The target was the bacterial enzyme 2,5-dichloro-2,5-cyclohexadiene-1,4-diol dehydrogenase.

Target sequence: MTAVHYEDMRNKVALVTGAASGIGEACARQFAAQGCRLLLMDRDEERLHGLSQALGAIAAPGSVTDEATVSAAVDSCLRHFGGLDYAVNSAGVAGAPAAIAETTLDAWQEVININLTGVFLCLKHQLRVMQAAGSGAIVNIASGAGVIATPHLSPYCASKHGVLGLTRTAAMELATGGVRINAVLPGSTQTPMLEASLQQGPQLEKMILASIPCGRMGSAEEIAAAALWLCSSQASYVNGHSLVVDGGTLCR

Starting nanobody, numbered sequentially along the chain: EVQLVESGGGLVQPGRSLTLSCAASGFDIENNIMGWYRQAPGKQRELVAAILKELTHIADSVKGRFTISRDNAKNSIYLQMNSLRPEDTALYYCARLQVVWDYGLWAVWGQGTQVTVSS

The predicted pose of the binder on its target:
């Protein structure tokens, strides 16, 4: 076996939101490979069902913006598994690009509700259980947009900055309670929209890859590996941290 | 603060040439993907040309007629438009292209400069 093994994760309980694709799916698969018992949330019920069957996980279809759905998912972890040890909050959307002055309130609210309010609701209910147990680890999937400007993506940018604020605040509230809360800030990863841009021509593809310091995009698996490490006992002194996983994009 | 200021647009007759200019401030263009987009009435905004260092990309629709260049000392890029056609009529935007997680390739652009090709 060439993968990292976390012996202490065996039979632990993990909850992953945004689990049906991307980083969330990679996290779910890596937790399953560690022997975790899983509850998976996503709005895409069909993809979620397929993944949950493949991994032996409990499916909790629904939106992170619905508090009753979020609360029920956390309670289901207690009912079926006796607790909640790890959570990865990966649900999110980018929104439609527009200058701030041209962004409608509805467009703003859609992104804020999913990316920020949804993370708050997840934290609220996950921390309720973890604080009562005196243990737990949570990873919020933020973005490089949480620490730099992203013109024409103001609701996305604001929401990702806000997730880092929630992360630090939760970490301080629970600093002595055995619960750690951290964030991962991915850089350029493979997405359908980025793939479409790369297909416009070989010179444009070269330009895009050259703009990334390490010369390539990151994979969902590389981001998930960081999230699992933050949940593991190997990160026991890491709390309230914004871990950049971007191939060097932000540090230059 | 990032700013992109386009100039050089106007009304021209078919077959003529125009050069658009874009002055950038708040960042150096040398290590950034820079480009030109255009949006014709009723159409989606489309990438026309891009440049990074020695690499250039020209959209198929204007290949052979348009070229892109840069002047790092003036922190500026240029779009040379030759053999203009009525279908090139559009609002032309200078852009900095960046890759944003969860979104893909995104452009930060200015207010644009109008090019109208009409007899």
């Amino acid at each position: 076996m060439t993968a990292v093994h976390y012996e202490d994760m065996r039979n632990k309980v993990a909850l992953v939101t945004g689990a049906a694709s991307g980083i969330g799916e990679a996290c779910a698969r890596q937790f399953a490979a560690q022997g975790c018992r899983l509850l998976l949330m996503d709005r895409d019920e069909e993809r979620l069902h397929g993944l949950s069957q493949a991994l032996g996980a409990i499916a909790a279809p629904g939106s992170v913006t619905d508090e009753a759905t979020v609360s029920a998912a956390v309670d289901s972890c207690l009912r079926h598994f006796g607790g909640l040890d790890y959570a990865v909050n990966s649900a999110g959307v980018a929104g439609a690009p527009a200058a701030i002055a041209e962004t409608t309130l509805d467009a703003w609210q859609e992104v804020i509700n999913i990316n920020l309010t949804g993370v708050f609701l997840c934290l609220k209910h996950q921390l309720r259980v973890m604080q009562a147990a005196g243990s737990g680890a949570i990873v919020n999937i933020a973005s490089g947009a949480g620490v730099i400007a992203t013109p024409h993506l103001s609701p996305y940018c604001a929401s990702k900055h806000g997730v880092l604020g929630l992360t630090r605040t939760a970490a301080m509230e629970l600093a002595t309670g055995g619960v750690r809360i951290n964030a991962v800030l991915p850089g350029s990863t493979q997405t359908p929209m980025l793939e479409a841009s790369l297909q416009q021509g070989p010179q444009l593809e070269k330009m895009i890859l050259a703009s990334i310091p390490c010369g390539r995009m990151g994979s969902a698996e590389e981001i998930a590996a960081a999230a699992l490490w933050l949940c593991s006992s190997q990160a026991s002194y890491v709390n309230g941290h914004s871990l950049v996983v971007d191939g060097g994009t932000l540090c230059r | 603060e990032v700013q992109l200021v386009e100039s050089g647009g106007g009304l021209v007759q078919p077959g003529r040439s125009l050069t658009l200019s874009c002055a950038a401030s708040g960042f150096d263009i040398e290590n950034n993907i820079m480009g030109w987009y255009r949006q014709a009435p009723g159409k989606q905004r489309e990438l026309v040309a891009a440049i990074l260092k020695e690499l250039t990309h020209i959209a198929d629709s204007v290949k052979g007629r348009f070229t892109i260049s840069r002047d790092n000392a003036k922190n500026s890029i240029y779009l040379q438009m030759n053999s203009l056609r009525p279908e090139d009529t559009a609002l032309y935007y200078c852009a900095r292209l960046q890759v944003v997680w969860d979104y893909g390739l995104w452009a930060v652009w200015g207010q644009g400069t109008q090019v109208t090709v009409s007899s």

All structures and binding effects were computed, and none was tested experimentally.

The first variant, Val108 to Thr in the nanobody's CDR3 loop, came out about level in the prediction. Valine had rested against target Pro151, whereas the more polar threonine found no steady partner, so that contact seemed to matter little. The start remained the running best.

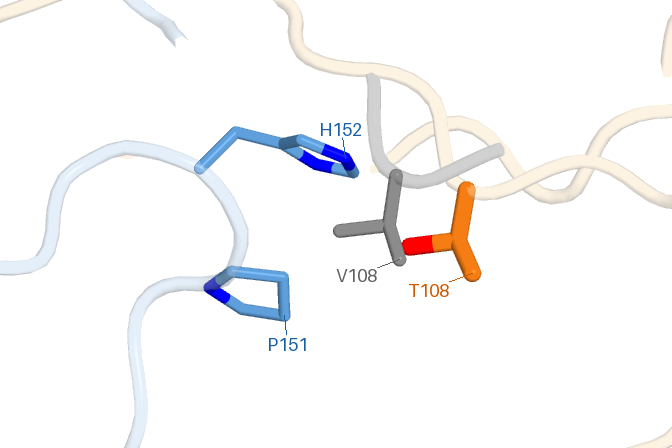
Val108 to Thr beside target Pro151 and His152, with the old side chain gray, the new one orange and target residues blue. Throughout, dashed lines are the polar contacts of just the one model drawn; the text goes by what most predictions agree on, which may be fewer bonds.

Leu52 to Ile with Leu55 to Trp, both in CDR2, gave a far poorer predicted binder and was dropped. Both leucines had lain against Met207 on a target helix, with Leu55 also reaching Lys206. The variant could not be placed confidently on the target, leaving no new contacts to explain the loss.

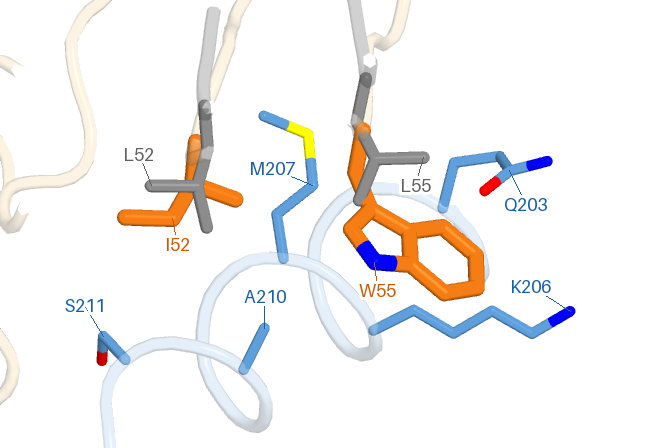
Leu52 to Ile and Leu55 to Trp, with target Lys206 and Met207.

In CDR3, Val100 to Pro with Tyr103 to Phe left predicted binding about unchanged. Proline gave up target Leu153 and only grazed Ser188. Phenylalanine kept tyrosine's contacts with target Ala94, Leu153 and Met193 while trading Pro97 for Tyr156, so the ring may have done similar work without its hydroxyl. Neither mutation was kept.

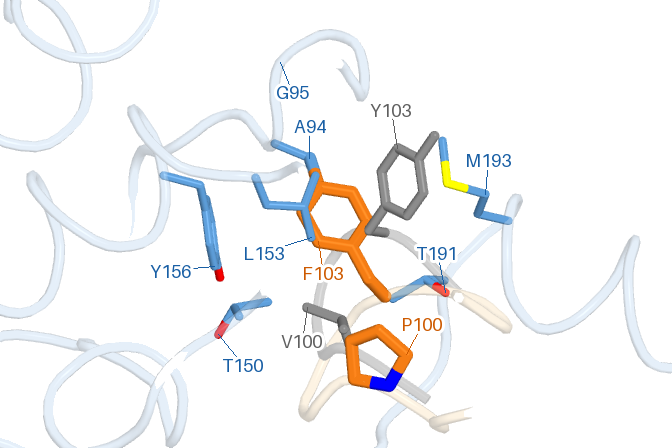
Val100 to Pro and Tyr103 to Phe, with target Ala94, Leu153, Tyr156 and Met193.

His57 to Gln in CDR2 with Trp101 to Asp in CDR3 came out ahead in the prediction. Histidine had leaned on target Leu204, while glutamine touched Gly201 and Gln203 and hydrogen-bonded to the backbones of Gln203 and Leu204. Tryptophan had covered target Pro186 and Gly187, while aspartate hydrogen-bonded to Ser143 and Tyr156 and made a backbone-to-backbone bond with Thr189. Satisfying these polar groups plausibly helped, though neither mutation was tested alone. This became the running best.

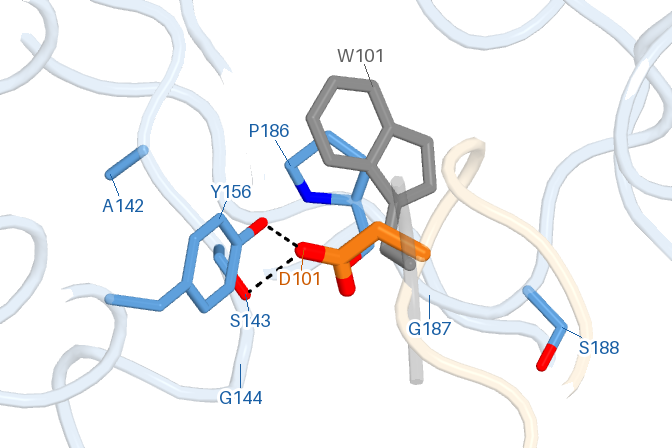
Trp101 to Asp, with target Ser143, Tyr156, Pro186 and Gly187.

Ile51 to Leu with Thr56 to Lys, in CDR2, made no appreciable difference to the prediction and was set aside. Before and after, both positions only brushed target Met207, and position 56 also Gln203, suggesting that they contributed little.

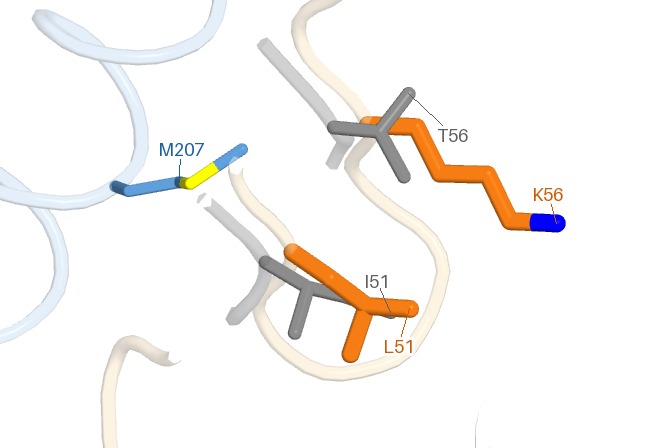
Ile51 to Leu and Thr56 to Lys near target Met207.

Pairing Leu55 to Val in CDR2 with Asp102 to Asn in CDR3 produced a poorer predicted binder, so the running best stood. The shorter valine kept target Met207 but exchanged Lys206 for Gln203. Asp102 had contacted target Ile23 and hydrogen-bonded through its own backbone to Thr191, whereas neutral asparagine merely skimmed Ile23 and Thr189. Either mutation could have been responsible.

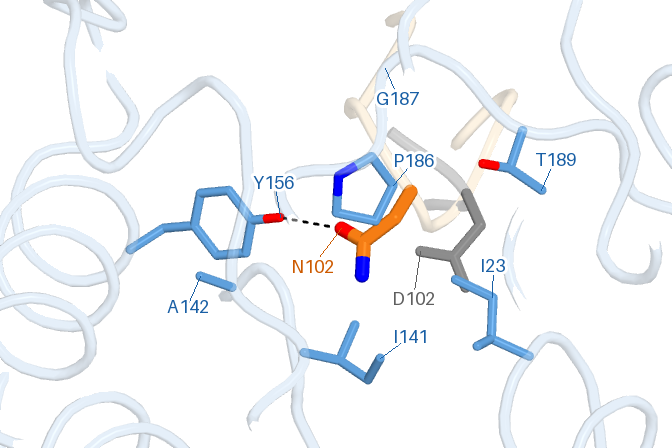
Asp102 to Asn, with target Ile23, Tyr156 and Thr189.

Leu55 to Val with Gly104 to Ala in CDR3 came out behind in the prediction and was discarded. Valine again swapped target Lys206 for Gln203. Glycine had scarcely reached target Leu194, and alanine gained a hydrogen bond from its backbone to Ser197, but binder Tyr103 lost one to target Gly92. Two setbacks sharing Val55 cast suspicion on it without isolating it.

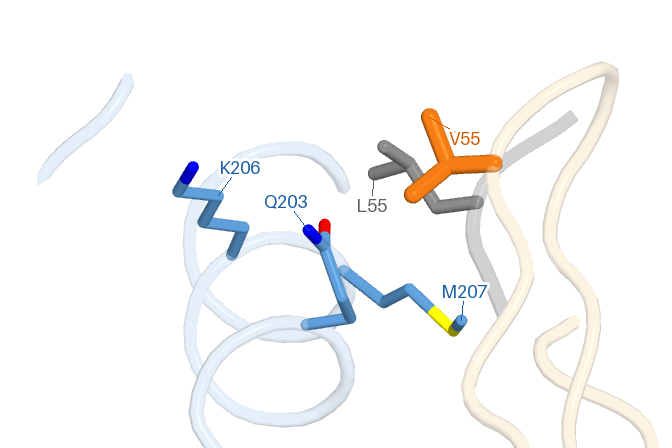
Leu55 to Val beside target Gln203, Lys206 and Met207.

With Gln57 to Tyr in CDR2 and Trp106 to Leu in CDR3, the prediction was roughly a tie. Tyrosine touched target Gln203 but lacked glutamine's hydrogen bonds. Tryptophan had spanned the target loop from Ala94 to Pro97, of which leucine retained only Pro97. Meanwhile, binder Phe27 and Arg96 picked up target His152, so gains may have offset losses. The running best was unchanged.

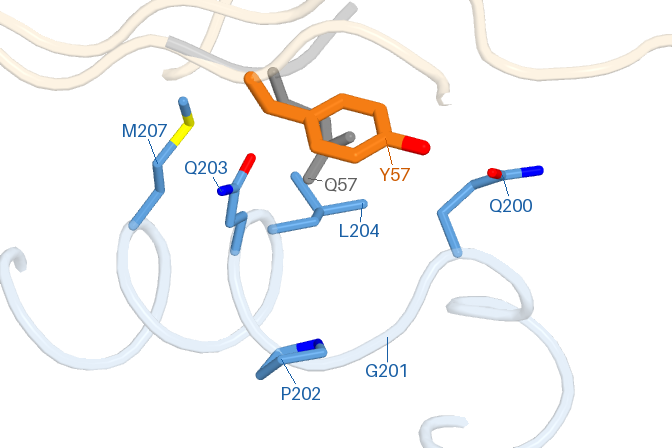
Gln57 to Tyr, with target Gly201, Gln203 and Leu204.

Leu55 to Trp with Trp106 to Leu made a better predicted binder and became the running best. Trp55 kept target Lys206 and Met207 and extended to Ala210, its broad ring plausibly covering more of the helix. Leu106 again held only target Pro97, while binder Phe27 met target His152 and binder Arg96 hydrogen-bonded to it. The credit could not be divided, but Trp55 was evidently acceptable with Leu52 in place.

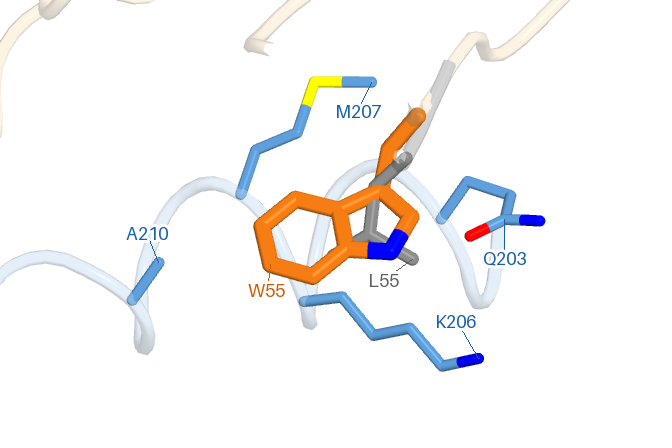
Leu55 to Trp beside target Lys206, Met207 and Ala210.

Asp101 to Thr with Leu106 to Ile, both in CDR3, fell far behind in the prediction and was not kept. Threonine sat against target Gly187 without aspartate's bonds to Ser143, Tyr156 and Thr189. Isoleucine retained target Pro97 and added Leu153, but binder Phe27 and Arg96 lost their interactions with target His152. Losing aspartate's hydrogen bonds was a likely cause, though not an isolated one.

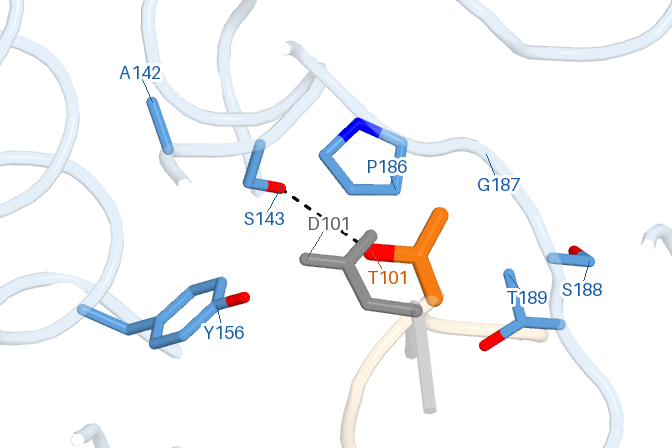
Asp101 to Thr, with target Ser143, Tyr156, Gly187 and Thr189.

Gln98 to Leu, alone in CDR3, came out ahead in the prediction. Glutamine had made only glancing contact with target Pro151 and Leu153, whereas leucine settled against Pro97 and Leu153. A nonpolar side chain probably suited this hydrophobic patch better than an amide did. The mutation joined the running best.

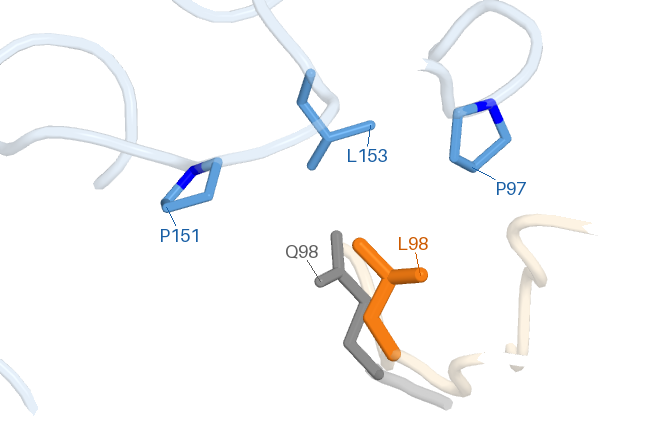
Gln98 to Leu among target Pro97, Pro151 and Leu153.

Ala50 to Leu with Leu52 to Ile, in CDR2, was a much poorer predicted binder and was dropped. Both positions still touched target Met207, and isoleucine added Ala210 and Ser211, so the contacts did not explain the result. Extra bulk at 50 or branching near the backbone at 52 may have strained the fit. Ile52 had also appeared in the earlier variant that could not be placed.

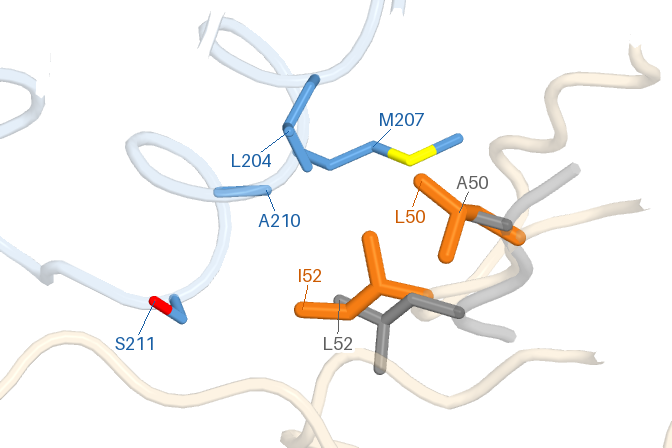
Ala50 to Leu and Leu52 to Ile, with target Met207, Ala210 and Ser211.

Trp55 to Leu in CDR2 with Tyr103 to Pro in CDR3 landed far behind the running best in the prediction. Leucine gave up target Ala210. Tyrosine had hydrogen-bonded to the backbone of target Gly92 and lain against Gly92, Val93, Ala94 and Tyr156, while proline met only Met193. Lost aromatic surface and proline's backbone constraint could both have contributed. Neither mutation was carried forward.

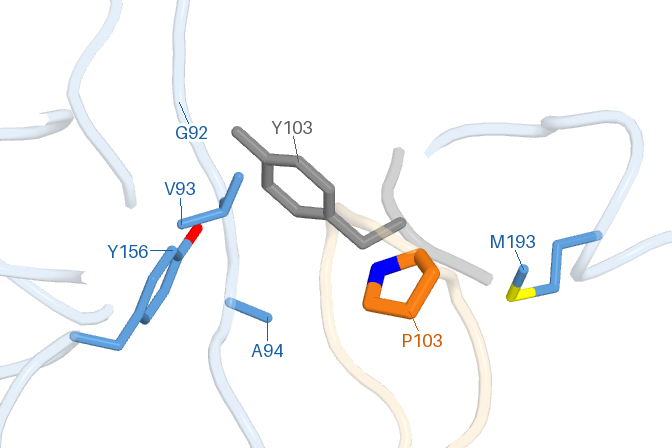
Tyr103 to Pro, with target Gly92, Val93, Ala94, Tyr156 and Met193.

Asp102 to Tyr with Leu105 to Gln, in CDR3, yielded a far poorer predicted binder and was rejected. Aspartate had contacted target Ile23 and Thr189 and hydrogen-bonded to the Ile23 backbone, whereas tyrosine, perhaps too large for the site, made only faint contacts. Position 105 stayed loosely near target Ser197 and Ile208, leaving its share uncertain.

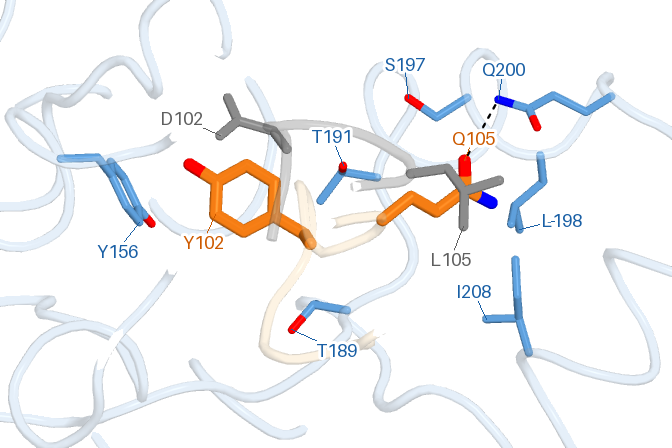
Asp102 to Tyr and Leu105 to Gln, with the old binder overlaid on the new model near target Thr189, Ser197 and Ile208.

The best design overall carried Leu55 to Trp, His57 to Gln, Gln98 to Leu, Trp101 to Asp and Trp106 to Leu. It was a far better predicted binder than the start, with a confidently modeled interface.

Final sequence: EVQLVESGGGLVQPGRSLTLSCAASGFDIENNIMGWYRQAPGKQRELVAAILKEWTQIADSVKGRFTISRDNAKNSIYLQMNSLRPEDTALYYCARLLVVDDYGLLAVWGQGTQVTVSS

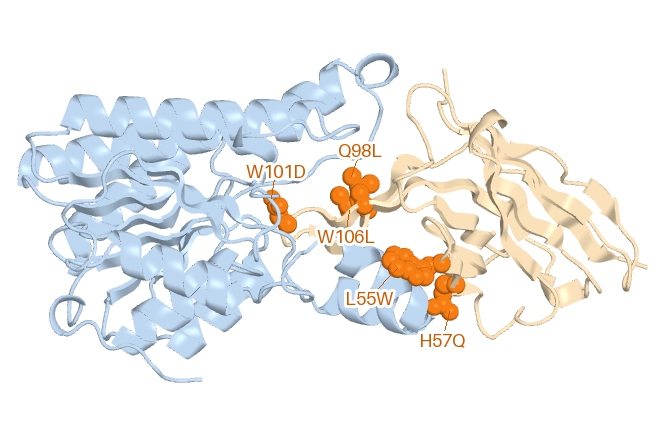
The final complex, with the target pale blue, the binder pale orange and side chains that differ from the start as orange spheres.

Against this target, the predictions favor a binder whose CDR2 covers the helix around target Met207. That means Ala50, Leu52 and a broad Trp55 for nonpolar contact, with Gln57 bonding to the target backbone, although tyrosine there was tolerated in one pairing. In CDR3, they favor hydrophobic Leu98 against target Pro97 and Leu153, the only gain traced to a single mutation. They also favor a compact hydrogen-bond acceptor, Asp101, facing target Ser143 and Tyr156, along with Asp102 beside target Ile23, an aromatic ring at 103 and Leu106 on target Pro97.

Binder positions 51, 56 and 108 appeared more forgiving. The choices to avoid, each judged only within a pair of mutations, are Leu50, Ile52 or Val55 in CDR2, and Thr101, Asn102, Tyr102 or Pro103 in CDR3, with Ala104, Gln105 and Ile106 also under suspicion.